The starting design was a 117-residue nanobody directed at L-ectoine synthase from the Burkholderia cepacia complex. All structures and binding outcomes described here were computed, and none was measured. Residues are numbered sequentially along each chain, without an antibody numbering scheme.

Target sequence: MFVRSLSDVEKTEYFVEWGAGTSHRLLTERDGFGYTICHTVVRAGTESLLQYQNHLEACYCIAGYGEVEDANGNVYPIRPGDMYALDQHDLHYLRGGKDTDLVLVSVFNPPLRGTERHKLDGASGSAY

Starting nanobody: DVQLVESGGGVVQPGGSLRLSCVASGYTFSDIAIGWYRQAPGKEREKVAHILNESFIGYADSAKGRFTISRDESKNTVYLQMNSLRPEDTAAYYCRALRLYRVPSYWGQGTLVTVSS

Folding the sequences together gives this model.
Amino acid sequence: MFVRSLSDVEKTEYFVEWGAGTSHRLLTERDGFGYTICHTVVRAGTESLLQYQNHLEACYCIAGYGEVEDANGNVYPIRPGDMYALDQHDLHYLRGGKDTDLVLVSVFNPPLRGTERHKLDGASGSAY
Amino acid sequence: DVQLVESGGGVVQPGGSLRLSCVASGYTFSDIAIGWYRQAPGKEREKVAHILNESFIGYADSAKGRFTISRDESKNTVYLQMNSLRPEDTAAYYCRALRLYRVPSYWGQGTLVTVSS
């Protein structure tokens, strides 16, 4: 049994920051659970294009508001108590709220290594 | 850097048609979604359509059935065909390039569409 806090993760390589938000990888592959738990923040006013080809992902909203958009342009508002799942490794848009960060608990299986970073400019190979 | 140039805006009567073009330079069309956005006076910017590939083409509800997004890879150009135009479609239209796993996105300068009788 162990407890791991956001402040513990912030001191490590398992804290990842990108222009649209942050990811605190609280549980990773090395922990041996078969899944990852992240605390994910999507900054207000941001829009990202995402796909996780090597993992299934489900995200549960614990605070704020935002939205997800699928390949066909269907937009789903996300607010506290809502969950969305990417069961086909879906390419999708993810948006923070207009004036409010979207805060998610993100679950991945199989687990992330925990050090994956969003690629910034022409880097080879998806980290996910 | 990616550079985007819109064209094809103008003044048209209700029920008319326009085709907007977004010419992209500084990249190829792999793993980049191009979206058309619009901003009417006093309103927030909204996405009306996007395209990455044949399995990733989408429209806002306001655009479905009237607008068609397409691309010509040989010209590095994305088109927005707008049919059955209405006065509420009056806006500045912008294209935007967005890469997978988002880093700085790129916007064009915009092209003005005015729908009035």

In the model, the nanobody lay against the target's strands. From CDR3, R96 formed a salt bridge with target E47, L98 and L100 flanked target L49, and Y101 reached toward target H118 and Y128. From CDR2, H50 hydrogen-bonded to target E69, F56 rested on target L49, A71, L91 and Y93, and Y59 paired with the backbone of target N72. Framework K47 added a salt bridge to target E69. Each trial made substitutions in the best design so far, called the reference.

## Trial 1: I57→F/L100→H

Binder I57 grazed target A71 and N72, while L100 lay against target L49, L50 and Q51. The pair produced a large predicted loss. The nanobody adopted a different pose, with F57 making a backbone hydrogen bond to target Q51 and H100 bonding to the backbones of target L49 and A123. Neither substitution could be blamed individually.

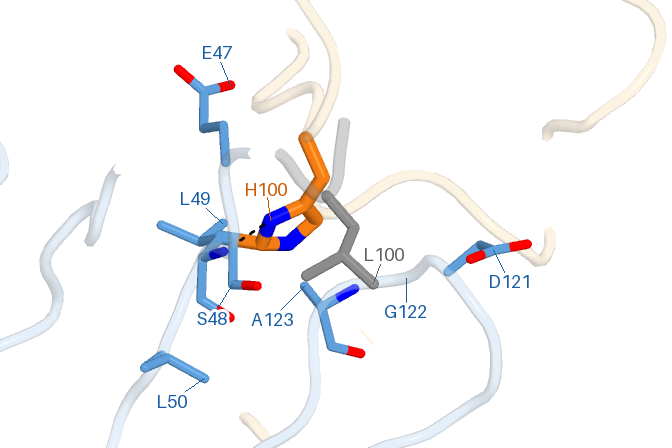
L100→H near target S48, L49 and A123, with the old binder laid onto the new pose (old side chain gray, new one orange, target blue). These views use one predicted model apiece and draw its polar contacts as dashes; some don't hold up in repeat predictions, and the text doesn't count them.

## Trial 2: L98→W

Binder L98 sat among target E47, S48, L49 and Y93. With tryptophan there, the design was predicted to bind far worse, and no reliable pose emerged. The indole was probably too bulky for this space.

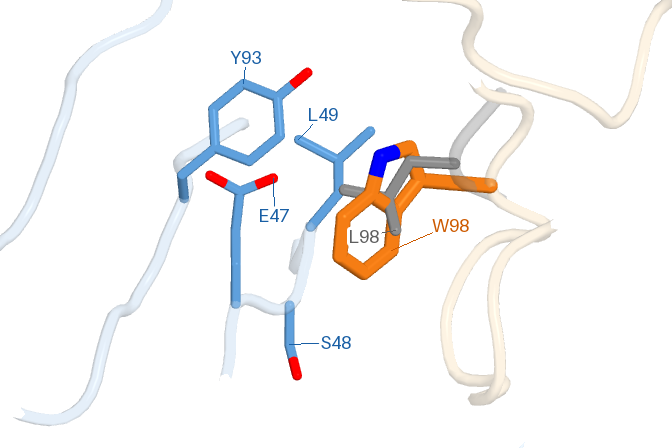
L98→W with target E47, S48, L49 and Y93.

## Trial 3: P104→E

P104, in CDR3, had no stable contact with the target. Glutamate came out ahead in the prediction and entered the reference. It made no stable contact either, but binder L52 now met target L91 and V103 met target A20, while a few contacts lapsed, including the hydrogen bond from binder Y37 to target E47. Removing proline's constraint may have let the loop settle differently.

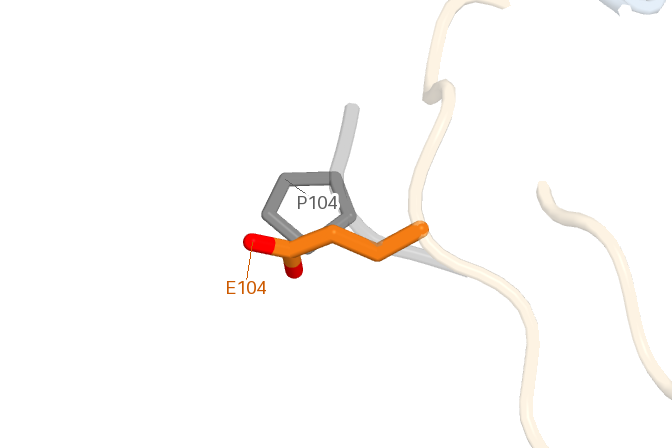
P104→E, with no target residue near enough to draw.

## Trial 4: D31→N

D31, in CDR1, only brushed target A123 and S124. Predicted binding was essentially unchanged, and the substitution was not kept. N31 had no lasting contact, and elsewhere binder F56 gained target H92 while Y101 lost target S126. The charge at this peripheral position seemed to matter little.

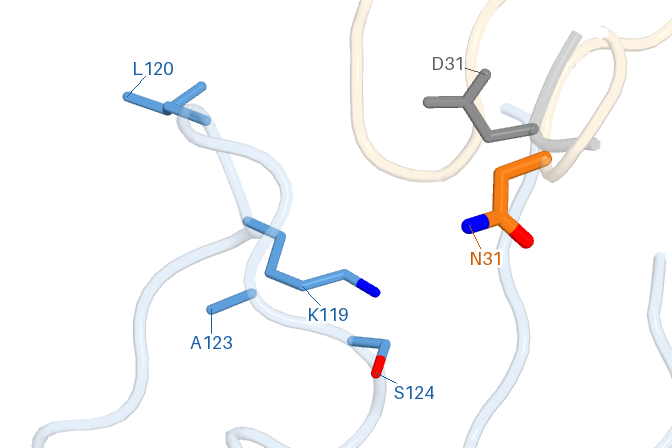
D31→N with target K119, L120, A123 and S124.

## Trial 5: L52→F

L52, in CDR2, leaned on target L91. Phenylalanine brought a predicted gain and was carried forward. It touched both target L49 and L91, and binder F56 extended its contacts to target D70 and H92, although binder K64 lost a hydrogen bond to target N74. The larger ring probably covered the hydrophobic patch more fully.

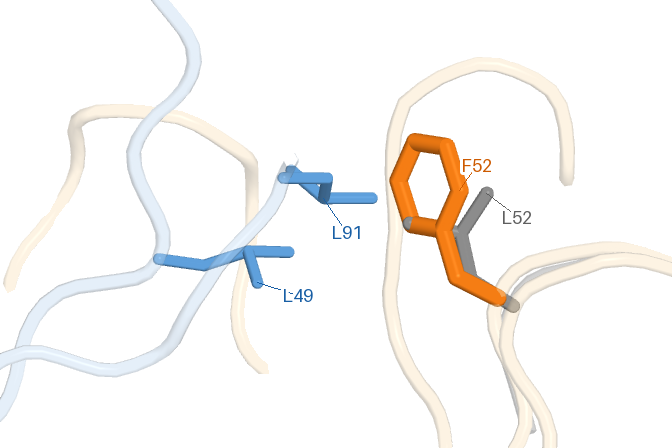
L52→F with target L49 and L91.

## Trial 6: R96→E

Binder R96 held the salt bridge to target E47. Reversing its charge put the design far behind in the prediction, without a dependable pose. Two facing carboxylates would be expected to repel each other.

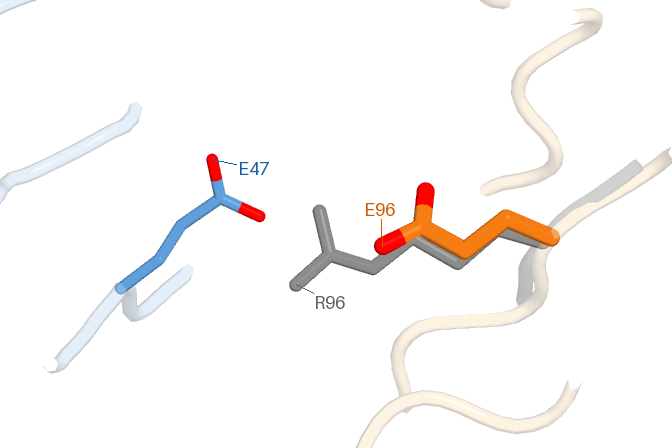
R96→E with target E47.

## Trial 7: L98→S

In the reference, binder L98 still contacted target E47, S48, L49 and Y93. Serine caused a large predicted loss, retaining only a glancing contact with target E47. Together with the tryptophan result, this suggested a site needing a nonpolar side chain of about leucine's size.

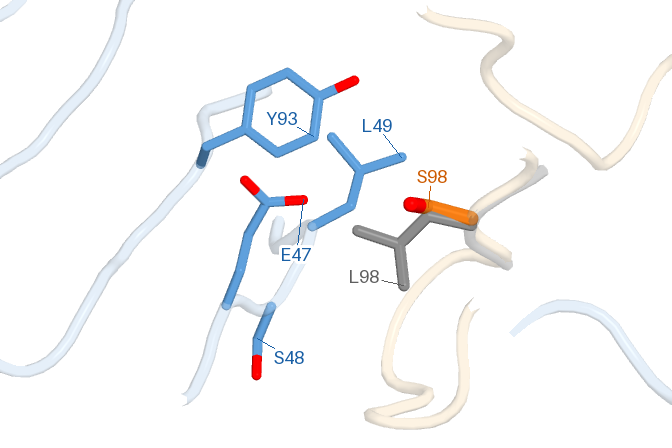
L98→S with target E47, S48, L49 and Y93.

## Trial 8: L100→F

Binder L100 rested on target L49 and L50. The phenylalanine variant was predicted to bind much worse and could not be placed with confidence. Since both side chains are hydrophobic, the ring's size or shape was the likely obstacle.

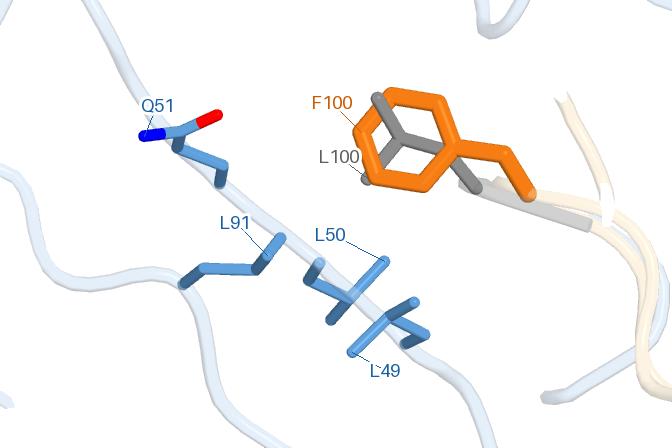
L100→F with target L49, L50, Q51 and L91.

## Trial 9: Y101→F/V103→P

Binder Y101 paired with the backbone of target L49, hydrogen-bonded to that of Q51, and touched target L50, H118 and L120. V103 lay on target G19 and A20. The variant came out level in the prediction and was not adopted. F101 lost the bond to Q51 but kept the backbone pairing and nestled among target L50, Q51, Y52, H118, G125 and Y128, while P103 touched only G19. The tyrosine hydroxyl appeared dispensable in this combination.

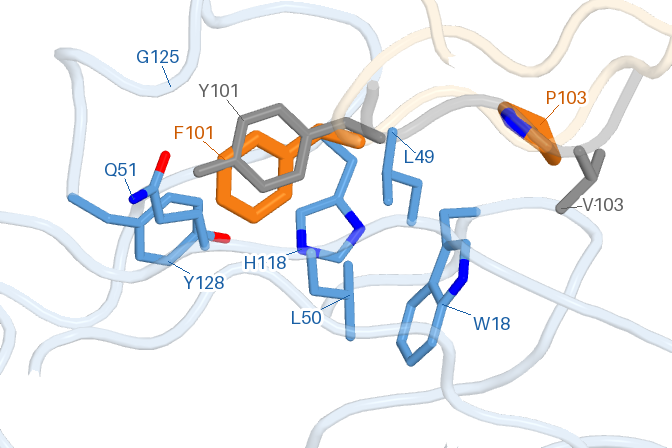
Y101→F/V103→P with target W18, L49, L50, H118 and Y128.

## Trial 10: R96→K

Lysine replaced binder R96, the partner of target E47. There was no clear predicted gain or loss, so arginine stayed. K96 preserved the salt bridge, suggesting that positive charge mattered more than the particular group carrying it.

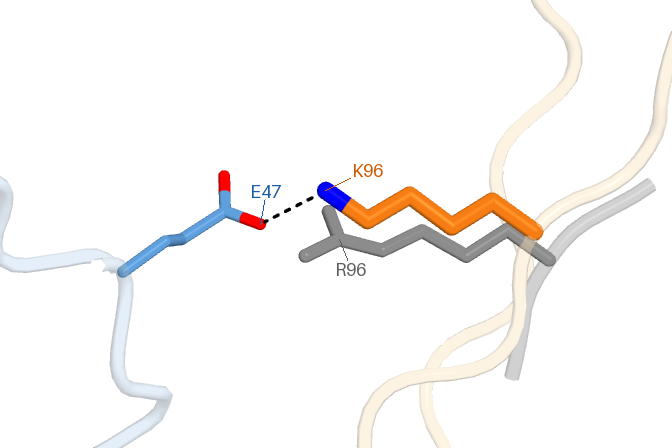
R96→K with target E47.

## Trial 11: L100→V/Y101→Q

Both binder residues contacted target L49 and L50, with Y101 also reaching target Q51, H118 and L120. The pair was predicted to bind about as well as the reference, which was retained. V100 touched target L49 and L91, and Q101 kept the hydrogen bonds to L49 and Q51 and the packing against L50 and H118. A smaller aliphatic residue and a long, neutral amide apparently sufficed together.

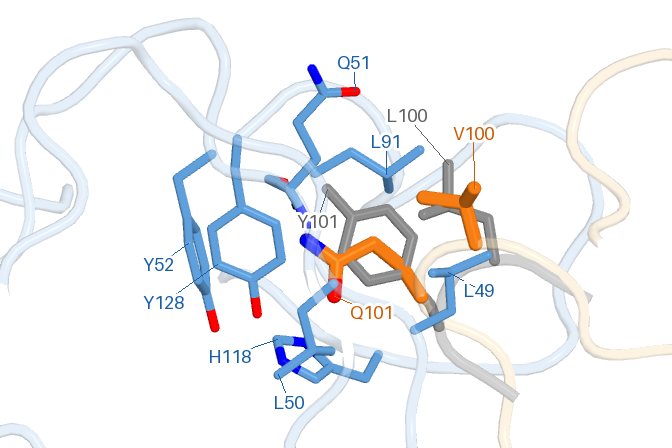
L100→V/Y101→Q with target L49, L50, Q51, L91 and H118.

## Trial 12: Y59→P

Binder Y59 shared a backbone hydrogen bond with target N72. Proline led to a large predicted loss and left the pose unresolved. Lacking an amide hydrogen and restricting the chain's geometry, it probably disrupted this backbone pairing.

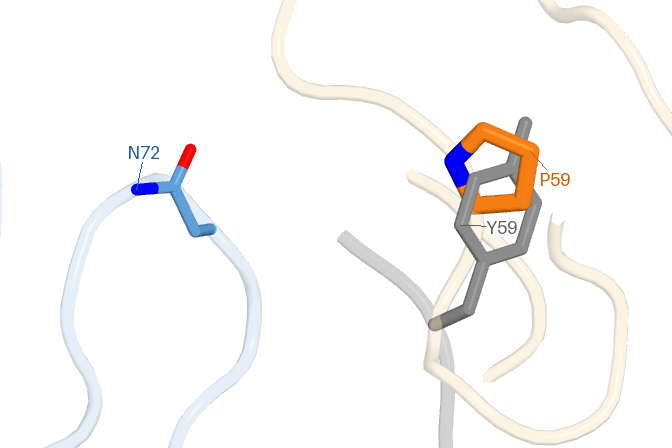
Y59→P with target N72.

## Trial 13: Y59→F/Y101→D

Binder Y59 and Y101 paired with the backbones of target N72 and L49, respectively, and Y101 also contacted target L50, Q51, H118 and L120. This variant fell behind in the prediction. Both pairings survived, and D101 hydrogen-bonded to H118, but its contacts with L50, Q51 and L120 disappeared. The short, charged aspartate was the likelier cause, though neither substitution was tested alone.

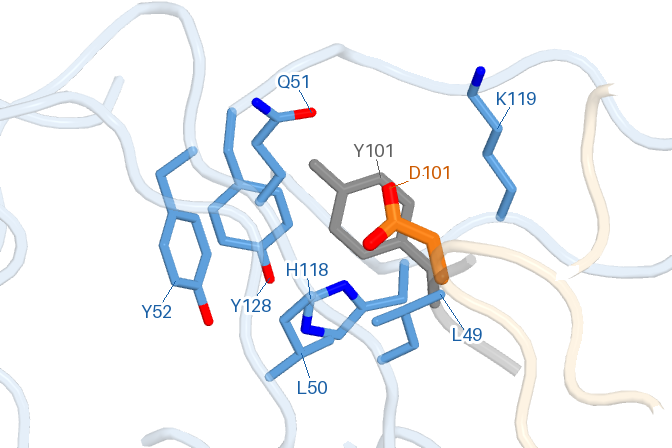
Y101→D with target L49, L50, Q51 and H118.

## Trial 14: D31→N/R102→G

Binder D31 now touched target L120, while R102 skimmed target E47, S48, K119 and L120. The pair was predicted to bind better and became the reference. N31 barely reached target A123, and G102 only grazed target E47 and S48, so their own contacts did not explain the gain. Glycine may have eased the loop's conformation, but it was never tested alone, and the neutral result for D31→N came from an earlier reference.

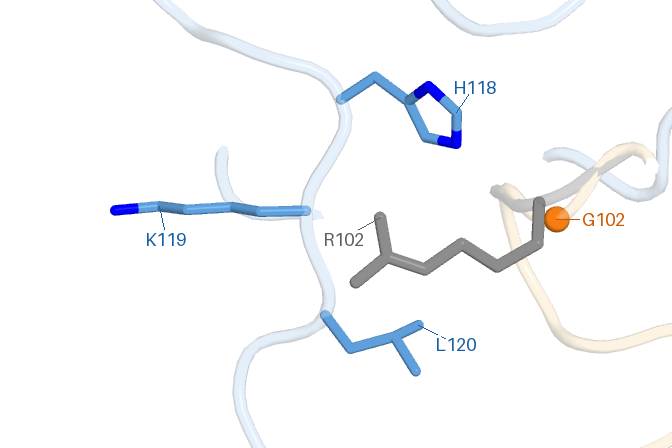
R102→G with target H118, K119 and L120.

## Trial 15: L98→Y/L100→M

Binder L98 contacted target E47, S48 and Y93, and L100 contacted target L49 and L50. Replacing both gave a large predicted loss and no trustworthy pose. Tyrosine may have crowded its site, as tryptophan seemed to, but methionine's share could not be separated.

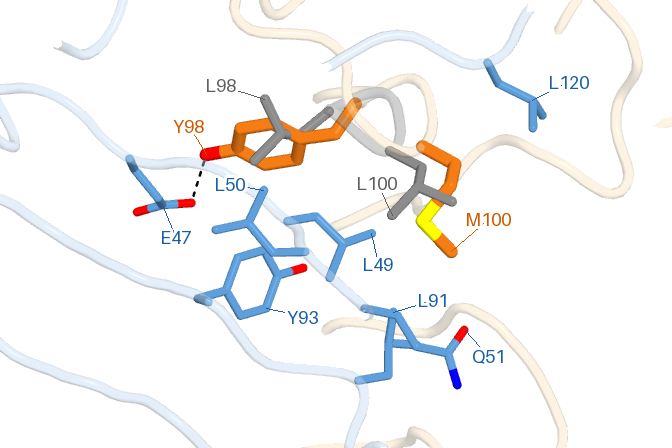
L98→Y/L100→M with target E47, L49, L50 and Y93.

## Trial 16: Y101→V

Binder Y101 by now lay against target L50, H118, G125, S126 and Y128, with hydrogen bonds to target L49, Q51 and S126. Valine came out far behind in the prediction. It kept only the backbone pairing with L49 and contact with H118, and was probably too short to span the surface that tyrosine, phenylalanine and glutamine had reached.

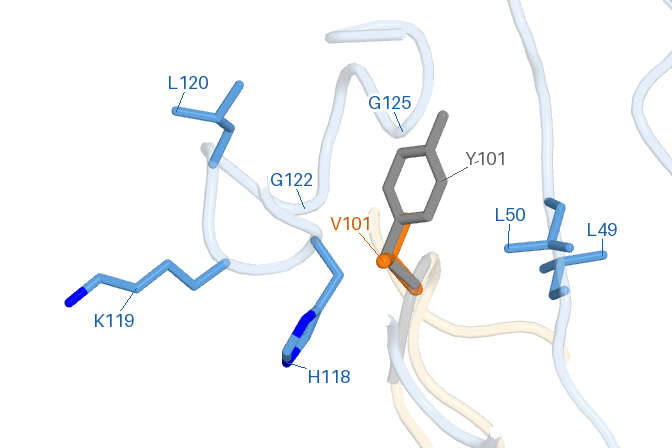
Y101→V with target L49, L50, H118 and G125.

## The resulting design

The best design carried D31→N/L52→F/R102→G/P104→E. It was predicted to bind far better than the start, through a confidently modelled interface.

Final sequence: DVQLVESGGGVVQPGGSLRLSCVASGYTFSNIAIGWYRQAPGKEREKVAHIFNESFIGYADSAKGRFTISRDESKNTVYLQMNSLRPEDTAAYYCRALRLYGVESYWGQGTLVTVSS

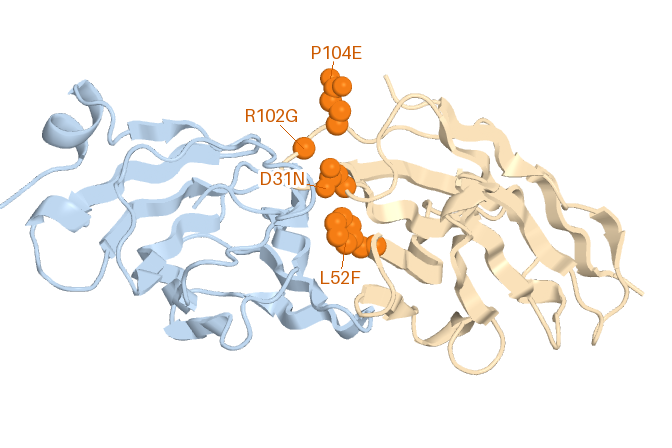
The final complex, with the target pale blue, the binder pale orange and the substituted side chains as orange spheres.

The predictions favored hydrophobic cover over target L49, L91 and Y93, supplied by phenylalanines at binder positions 52 and 56 and leucine at 98. Position 100 suited a compact aliphatic residue, and 101 a side chain long enough to reach both target L50 and H118. Target E47 called for arginine or lysine at binder position 96. Binder residues 57 to 59 paired with the backbone of target A71 and N72, and binder K47 and H50, never varied, engaged target E69.

The predictions disfavored an acid at binder position 96, a much larger or smaller residue at 98, an aromatic ring at 100, a short side chain at 101 and proline at 59. Apart from the better-packed F52, the predicted gains came from positions with little direct contact, where loop conformation may have mattered more.